A nanobody against a DUF2285 domain, mutation by mutation

Our starting design is a 124-residue nanobody that sits against the helices and N-terminal loop of a DUF2285 domain-containing protein from Pseudomonadota. All structures and binding outcomes here are computed, and none has been measured. Numbering is sequential along each chain, not by an antibody scheme.

The target: MLRPRLDAPIADEPPNSDQLTDYDEVHVIHYVILLDAERDRVAWEDVAREALLIDPDREPARARRAYETHLARARWMANSGWQQMLRAGGVNDLRRHAPD

The starting nanobody: QVQLQESGGGLVQAGDSLRLSCAASGRTFIDLPMGWFRQAPGKEREFVAGINWDGSSTHYADFVKGRFTISRDNVKNTVYLQMNSLKPEDTAVYYCAAVVLVSLGGGFELFKYWGQGTQVTVSS

A model of the two together, with the target as the first chain:
Amino acid sequence: MLRPRLDAPIADEPPNSDQLTDYDEVHVIHYVILLDAERDRVAWEDVAREALLIDPDREPARARRAYETHLARARWMANSGWQQMLRAGGVNDLRRHAPD
Amino acid sequence: QVQLQESGGGLVQAGDSLRLSCAASGRTFIDLPMGWFRQAPGKEREFVAGINWDGSSTHYADFVKGRFTISRDNVKNTVYLQMNSLKPEDTAVYYCAAVVLVSLGGGFELFKYWGQGTQVTVSS
Repeated sequence: MLRPRLDAPIADEPPNSDQLTDYDEVHVIHYVILLDAERDRVAWEDVAREALLIDPDREPARARRAYETHLARARWMANSGWQQMLRAGGVNDLRRHAPD
Repeated sequence: QVQLQESGGGLVQAGDSLRLSCAASGRTFIDLPMGWFRQAPGKEREFVAGINWDGSSTHYADFVKGRFTISRDNVKNTVYLQMNSLKPEDTAVYYCAAVVLVSLGGGFELFKYWGQGTQVTVSS
């Protein structure tokens, strides 16, 4: 699987697919942050600014769209896409990243 | 570093029940989905059951047919597999697996870890 990065480029919307994409693998951290923020009732403007790095005061329409589409994708990950993460072949199995 | 330890396997008769446990320990940033796989001699490792990070979504292989139930206890950091109505075909080494997000200097990595396995043997 691809390395997740907080500094990865953020599209205005993630790919819409019924399969786990490379974008999803790189943005796993962003999806977790979005789900945690929703659960904690964090304002969407703060999430867009801090997690998606789009200023809602300067670009409100762009920030809102990115928030809504990434949150929708994060929900798909939690309900459906997680299976693909777990069932993926042994790319990162024990021999490559063995516990101590 | 992350360790997964299965327990609860053994020798039982067809129709019996067993409960497998998988305790996760070690330093992680966040635990993601966890699940159970099995491998019979001479066969490929196959998916049995999976559960998302908060237990709100589960998925089972077709051969389970309602006989197994996966659950998790995030306070104990443990995942369970309740196996009922066991058949000789269920004989295998059962492995726990987890996808974890680990903080590594300057970034994060996504790993899939495997336990050592626990033997389940179901006699006729």

The binder's CDR2 leans on the target's M77 to Q83, while CDR1 reaches target V32, W82 and L86. CDR3 spreads from the target's N-terminal loop, across V28 and I29, to M85, L86 and the tail. Two framework phenylalanines meet target L86 and R87. Every mutation is in the binder, and each design is built on, and compared with, the best design so far.

We begin with I30→F + G35→S + I51→F. Binder I30 rests on target V32, while G35 and I51 graze target L86 and W82. Honestly, this mutant looks like a large step backward in predicted binding. It has no reliable placement on the target. All three side chains grow, so crowding is plausible, though we cannot say where.

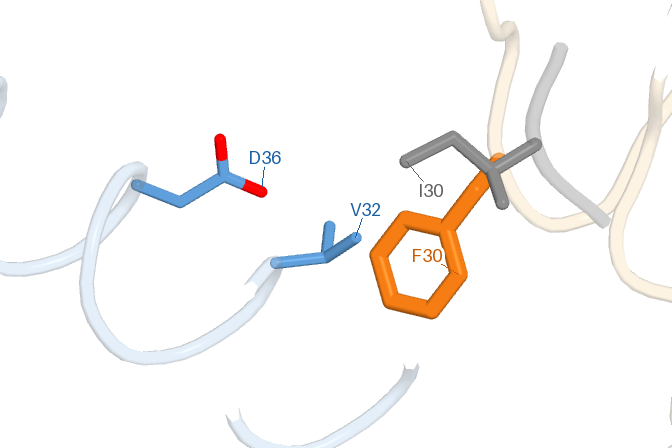
I30→F near target V32 and D36, with the old side chain gray, the new one orange and target residues blue. Here and below, any dashes link polar atoms that lie close in one sampled model; some don't hold up in repeat predictions, and the text doesn't count them.

Next is S57→R + G107→Y + Y113→E. Binder S57 hydrogen-bonds to target W82 and the N79 backbone, G107 skims target R3, and Y113 lies against target L94. Predicted binding after these mutations is weaker. The new tyrosine reaches R3, but the arginine touches N79 without either hydrogen bond, and the glutamate finds no steady partner. Those losses probably outweigh the gain.

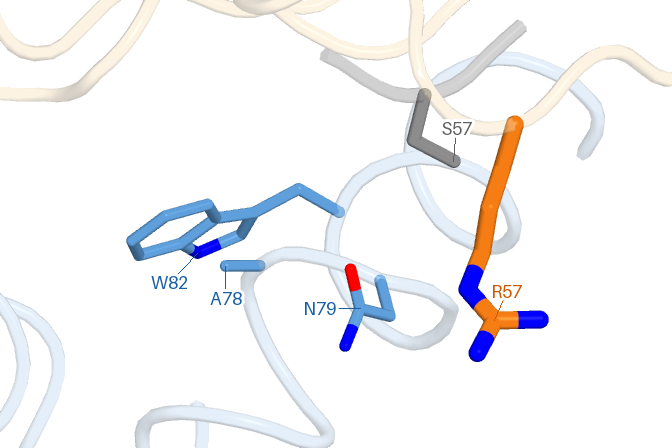
S57→R beside target A78, N79 and W82.

Now take G35→A + G50→S + G107→R, replacing glycines that lightly brush target L86, W82 and R3. In our computational screen, the combination is predicted to weaken binding greatly. No dependable complex emerges. Perhaps the glycines leave needed room for the target's large side chains.

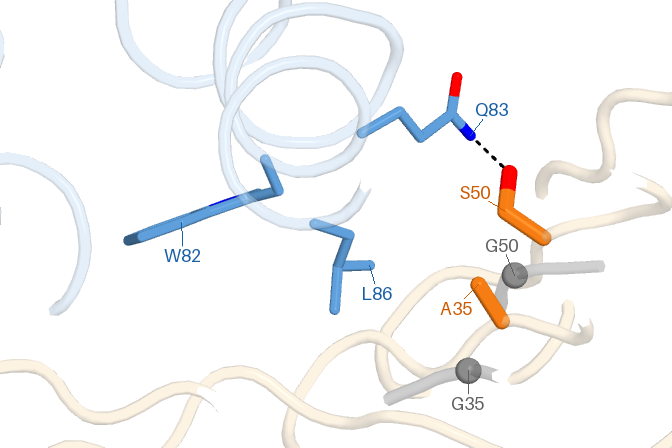
G50→S and G35→A near target W82, Q83 and L86.

Consider G105→D + F111→Q + K112→R. Binder G105 grazes target R3, F111 rests on target H97, and K112 hydrogen-bonds to the target backbone at L86 and A88. This binder is predicted to outperform the best design so far, and all three mutations stay. R112 now bonds to the backbone of target L86 and R87, while the other two contribute little contact. Binder L32 and L110 also gain target V28 and E25. Arginine's several donors may suit the carbonyls at this helix end, but its effect is not isolated.

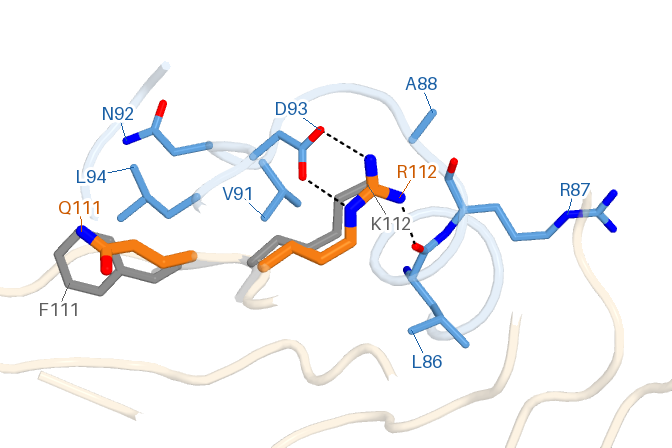
K112→R and F111→Q near target L86 to A88 and V91 to L94.

Then comes N52→F + A97→I + D105→Q. Binder N52 bonds to the target's A78 backbone and touches W82, A97 skims target L86, and D105 has no steady partner. Assuming the binder acquires these mutations, the complex is expected to be less stable. F52 meets target L35, A78 and W82, and I97 presses on L86, but the binder shifts and its W53 leaves target M77 and A78. The added bulk may displace existing contacts.

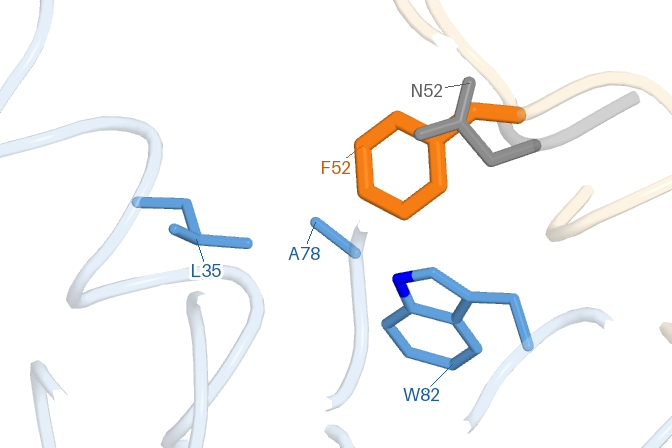
N52→F among target L35, A78 and W82.

Next we have D31→S + N52→F + W53→Y. Binder D31 makes no steady contact, N52 holds target A78 and W82, and W53 lies on target M77 and A78. This mutant looks like an improvement in predicted binding, and we keep all three. F52 covers A78 and W82, while Y53 turns to target V32 and hydrogen-bonds to D36. Since phenylalanine also appeared in the previous design, its value seems to depend on its company, perhaps a smaller neighboring ring with a hydroxyl to offer.

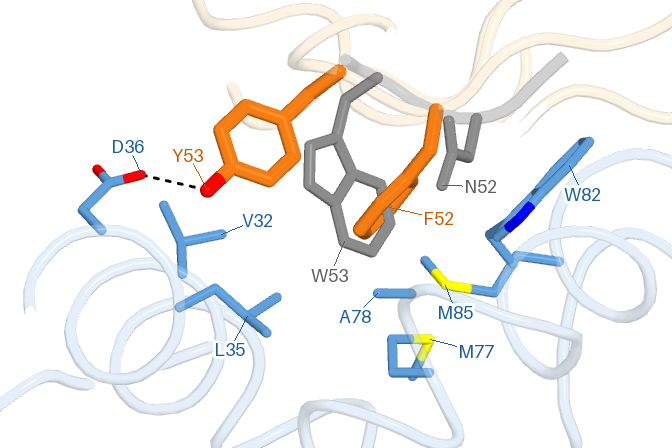
W53→Y and N52→F near target V32, L35, D36, M77, A78 and W82.

Now G35→D + S57→T + V99→L. Binder G35 brushes target L86, S57 bonds to target A78 and W82, and V99 nestles against target M1, M85 and L86. Predicted binding is much weaker, with no trustworthy docking. A charge beside L86 could be costly, as could enlarging two closely fitted residues.

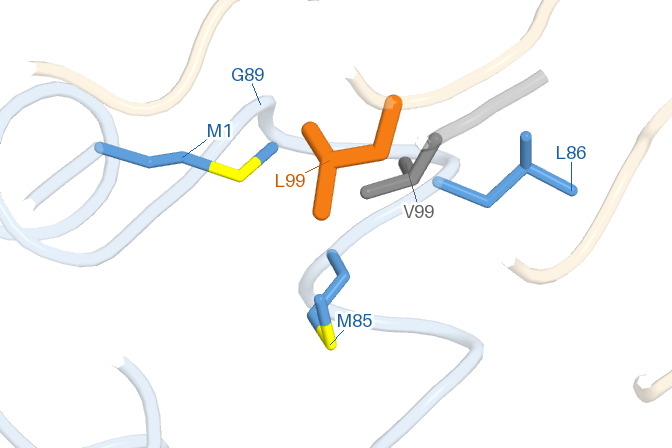
V99→L, laid onto the earlier design's pose, near target M1, M85, L86 and G89.

Take F52→S + F108→Y + R112→K. Binder F52 covers target A78 and W82, F108 meets target P4, L6 and I29, and R112 bonds to the target's L86 and R87 backbone. The screen predicts a large loss of binding. The binder shifts, S52 only grazes the target, Y108 retains just I29, and Y53 loses its bond to target D36. Lysine still bonds to backbone, so lost nonpolar packing seems the likelier cause.

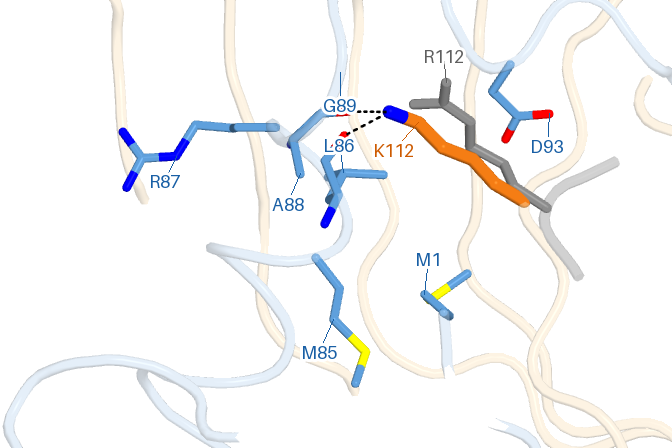
R112→K near target M1, M85 to G89 and D93.

Consider L32→I + I51→T + F52→I. Binder L32 touches target V28, I51 skims target W82, and F52 covers A78 and W82. This binder is predicted to roughly match the best design so far, which stays in place. I52 keeps both partners, I32 moves to W82, and T51 has no steady contact. Nonpolar bulk at 52 may therefore serve without a ring.

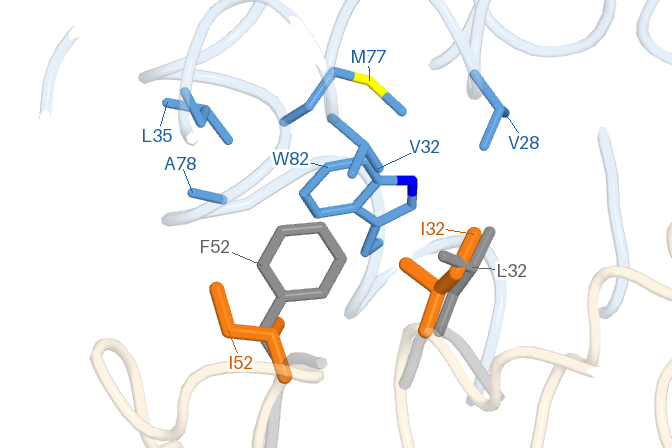
F52→I and L32→I near target V28, V32, L35, M77, A78 and W82.

Then F52→N + Y53→W + Q111→F restores three starting residues. Binder F52 sits on target A78 and W82, Y53 holds target V32 and D36, and Q111 grazes target M1. With these mutations, the modelled complex is less stable. The original contacts return, including F111 on target H97, but the D36 bond goes, as does packing on target M1 and L6. This supports the F52 and Y53 pair without isolating it.

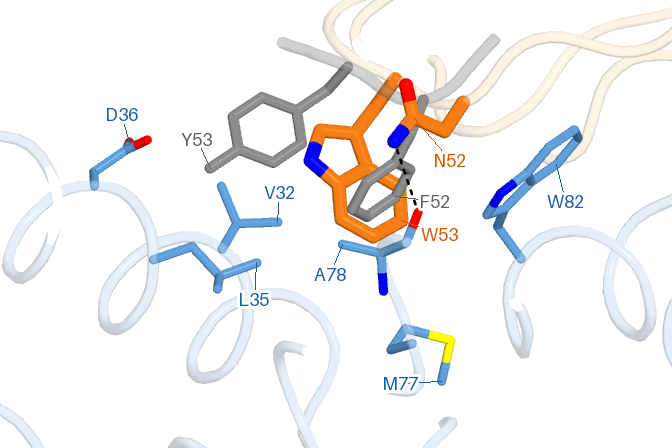
Y53→W and F52→N near target V32, L35, D36, M77, A78 and W82.

Next is G35→V + F52→M + F108→I. Binder G35 lies near target L86, F52 on target A78 and W82, and F108 on target P4, L6 and I29. Honestly, the prediction looks like a major step backward, with no credible placement. Four different replacements of G35 have now accompanied that result. The position may have no room for a side chain, although it never changes alone.

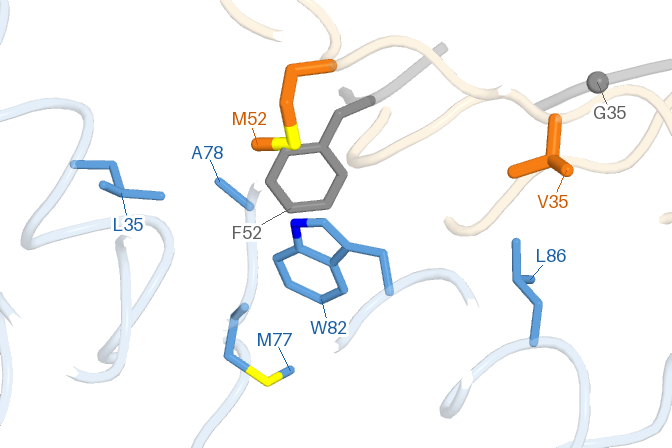
F52→M and G35→V near target L35, M77, A78, W82 and L86.

Now D54→N + V100→T + L104→V. Binder D54 just reaches target R39, and the other two have no steady partners. Predicted binding is stronger, so all three carry forward. N54 grazes target A78, while T100 and V104 remain without steady contacts. The contacts do not explain this gain.

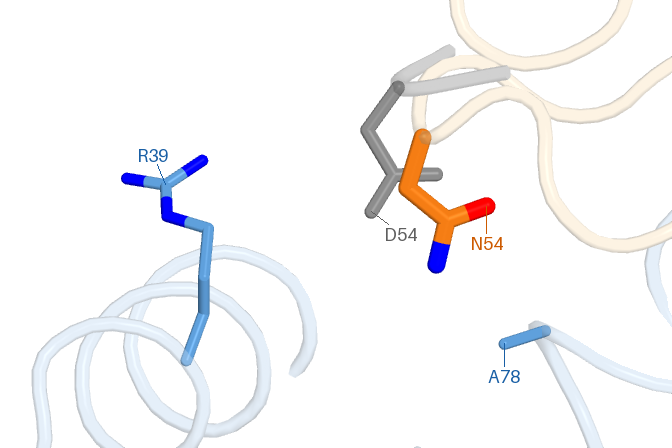
D54→N near target R39 and A78.

Consider I30→F + P33→V + M34→D. Binder I30 by now has no steady contact, P33 rests on target W82 and L86, and M34 skims L86. The screen predicts weaker binding. F30 reaches target V32 and V33 keeps proline's partners, but binder V99 and L110 lose target M1, and R112 loses its bond to target R87. Position 34 usually points into a nanobody's core, where aspartate could be disruptive.

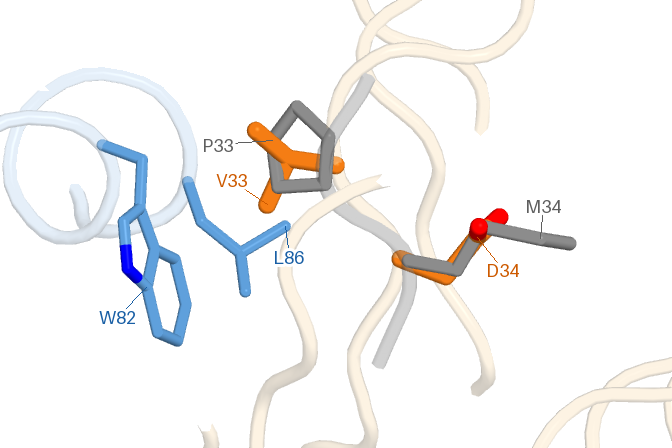
P33→V and M34→D near target W82 and L86.

Then we have I30→F + P33→V + L101→I. The first two start as before, and binder L101 touches target P4 and I29. This binder is predicted to outperform the best design so far, and we keep the set. F30 meets target V32, V33 holds W82 and L86, and I101 covers V28 and I29. Binder F52 and F108 gain target L35 and P4. Broader nonpolar coverage probably helps, and the contrast with the previous design points to sparing M34, adding I101, or both.

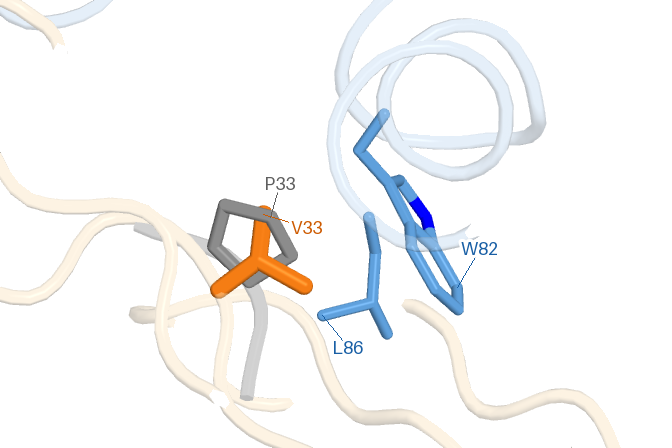
P33→V beside target W82 and L86.

Next, V33→A + F52→N + F108→Y. Binder V33 holds target W82 and L86, F52 spans target L35, M77, A78 and W82, and F108 contacts target R3, P4, L6 and I29. Assuming these mutations, we expect a less stable complex. A33 loses L86, N52 regains its backbone bond but loses L35 and M77, and Y108 loses R3 and P4. Binder Y53 also releases target V32 and D36. One recovered bond apparently cannot repay all that.

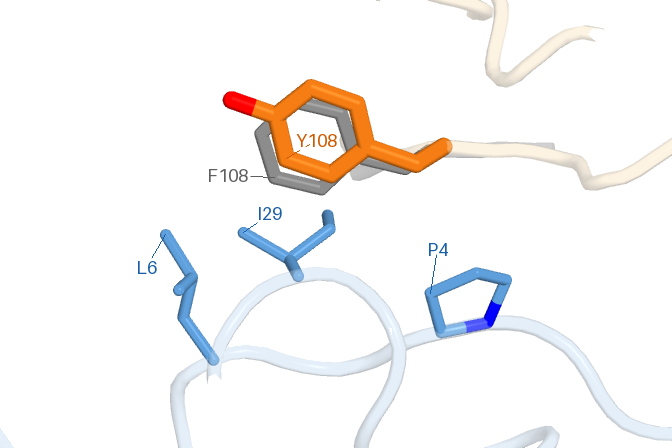
F108→Y near target P4, L6 and I29.

Take L32→S + V33→A + F108→Y. Binder L32 rests on target V28, V33 on target W82 and L86, and F108 between the target's N-terminal loop and I29. This mutant looks like a large step backward in predicted binding. S32 moves to W82, A33 scarcely reaches its partners, and Y108 again lacks P4. Shrinking two adjacent CDR1 side chains probably leaves the nonpolar surface poorly covered.

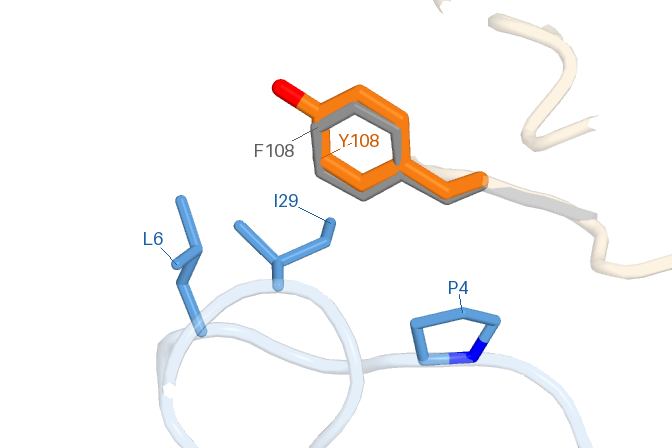
F108→Y alongside target P4, L6 and I29.

Now Y53→K + A98→E + G106→L. Binder Y53 touches target V32 and bonds to D36, while A98 and G106 graze target L86 and R3. Predicted binding is far weaker, and the binder finds no convincing position. Lysine could in principle pair with D36, but it gives up the ring, and glutamate near L86 may bury a charge.

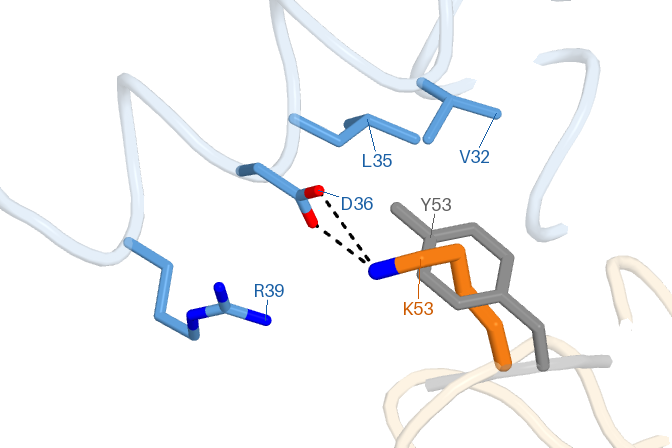
Y53→K near target V32, L35, D36 and R39.

Consider F52→N + G107→Y + L110→K. Binder F52 covers the patch from target L35 to W82, G107 skims target R3, and L110 sits among target M1, P4, E25, V28 and M85. The screen predicts greatly weakened binding, with no reliable complex. Despite E25, that pocket is mostly nonpolar and probably suits lysine poorly, though the other mutations may share the blame.

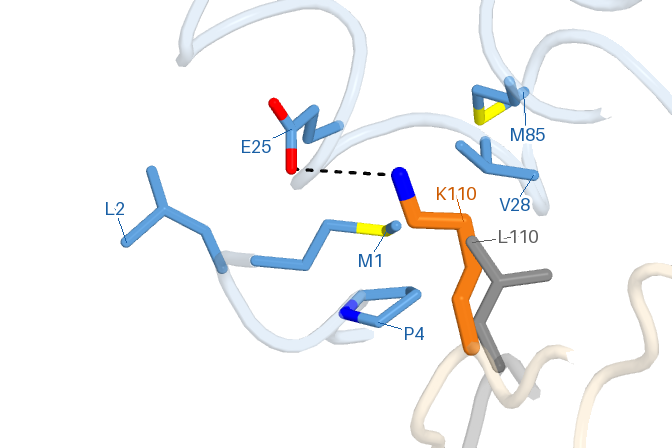
L110→K among target M1, L2, P4, E25, V28 and M85.

The best design overall is the one completed by I30→F + P33→V + L101→I. It also carries D31→S + N52→F + W53→Y + D54→N + V100→T + L104→V + G105→D + F111→Q + K112→R. Its modelled interface is confident, and it is predicted to bind far better than the start.

Its sequence: QVQLQESGGGLVQAGDSLRLSCAASGRTFFSLVMGWFRQAPGKEREFVAGIFYNGSSTHYADFVKGRFTISRDNVKNTVYLQMNSLKPEDTAVYYCAAVTIVSVDGGFELQRYWGQGTQVTVSS

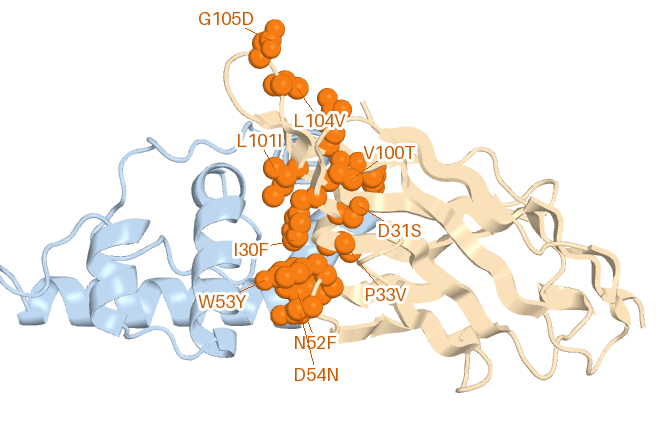
The whole final complex, with the target pale blue, the binder pale orange and side chains that differ from the start as orange spheres.

So what does this target want? The predictions favor broad nonpolar coverage. Around target W82 and L86, that means a bulky hydrophobe at binder position 52 and valines at 33 and 99, supported by binder F37, F47 and H59. Along target V28, I29 and V32, it means binder F30, L32 and I101, with F108 and L110 bridging to the target's N-terminal loop. They also favor a few well-placed hydrogen bonds: binder Y53 to target D36, a small S57 to N79 and W82, and R112 to the backbone of L86 and R87.

The predictions argue against replacing binder G35 or G107, shrinking 33 to alanine, putting serine at 32 or a small polar residue at 52, adding a hydroxyl to F108, or introducing charge at 34, 98 or 110. Because mutations always came in threes, these preferences remain inferences from combinations.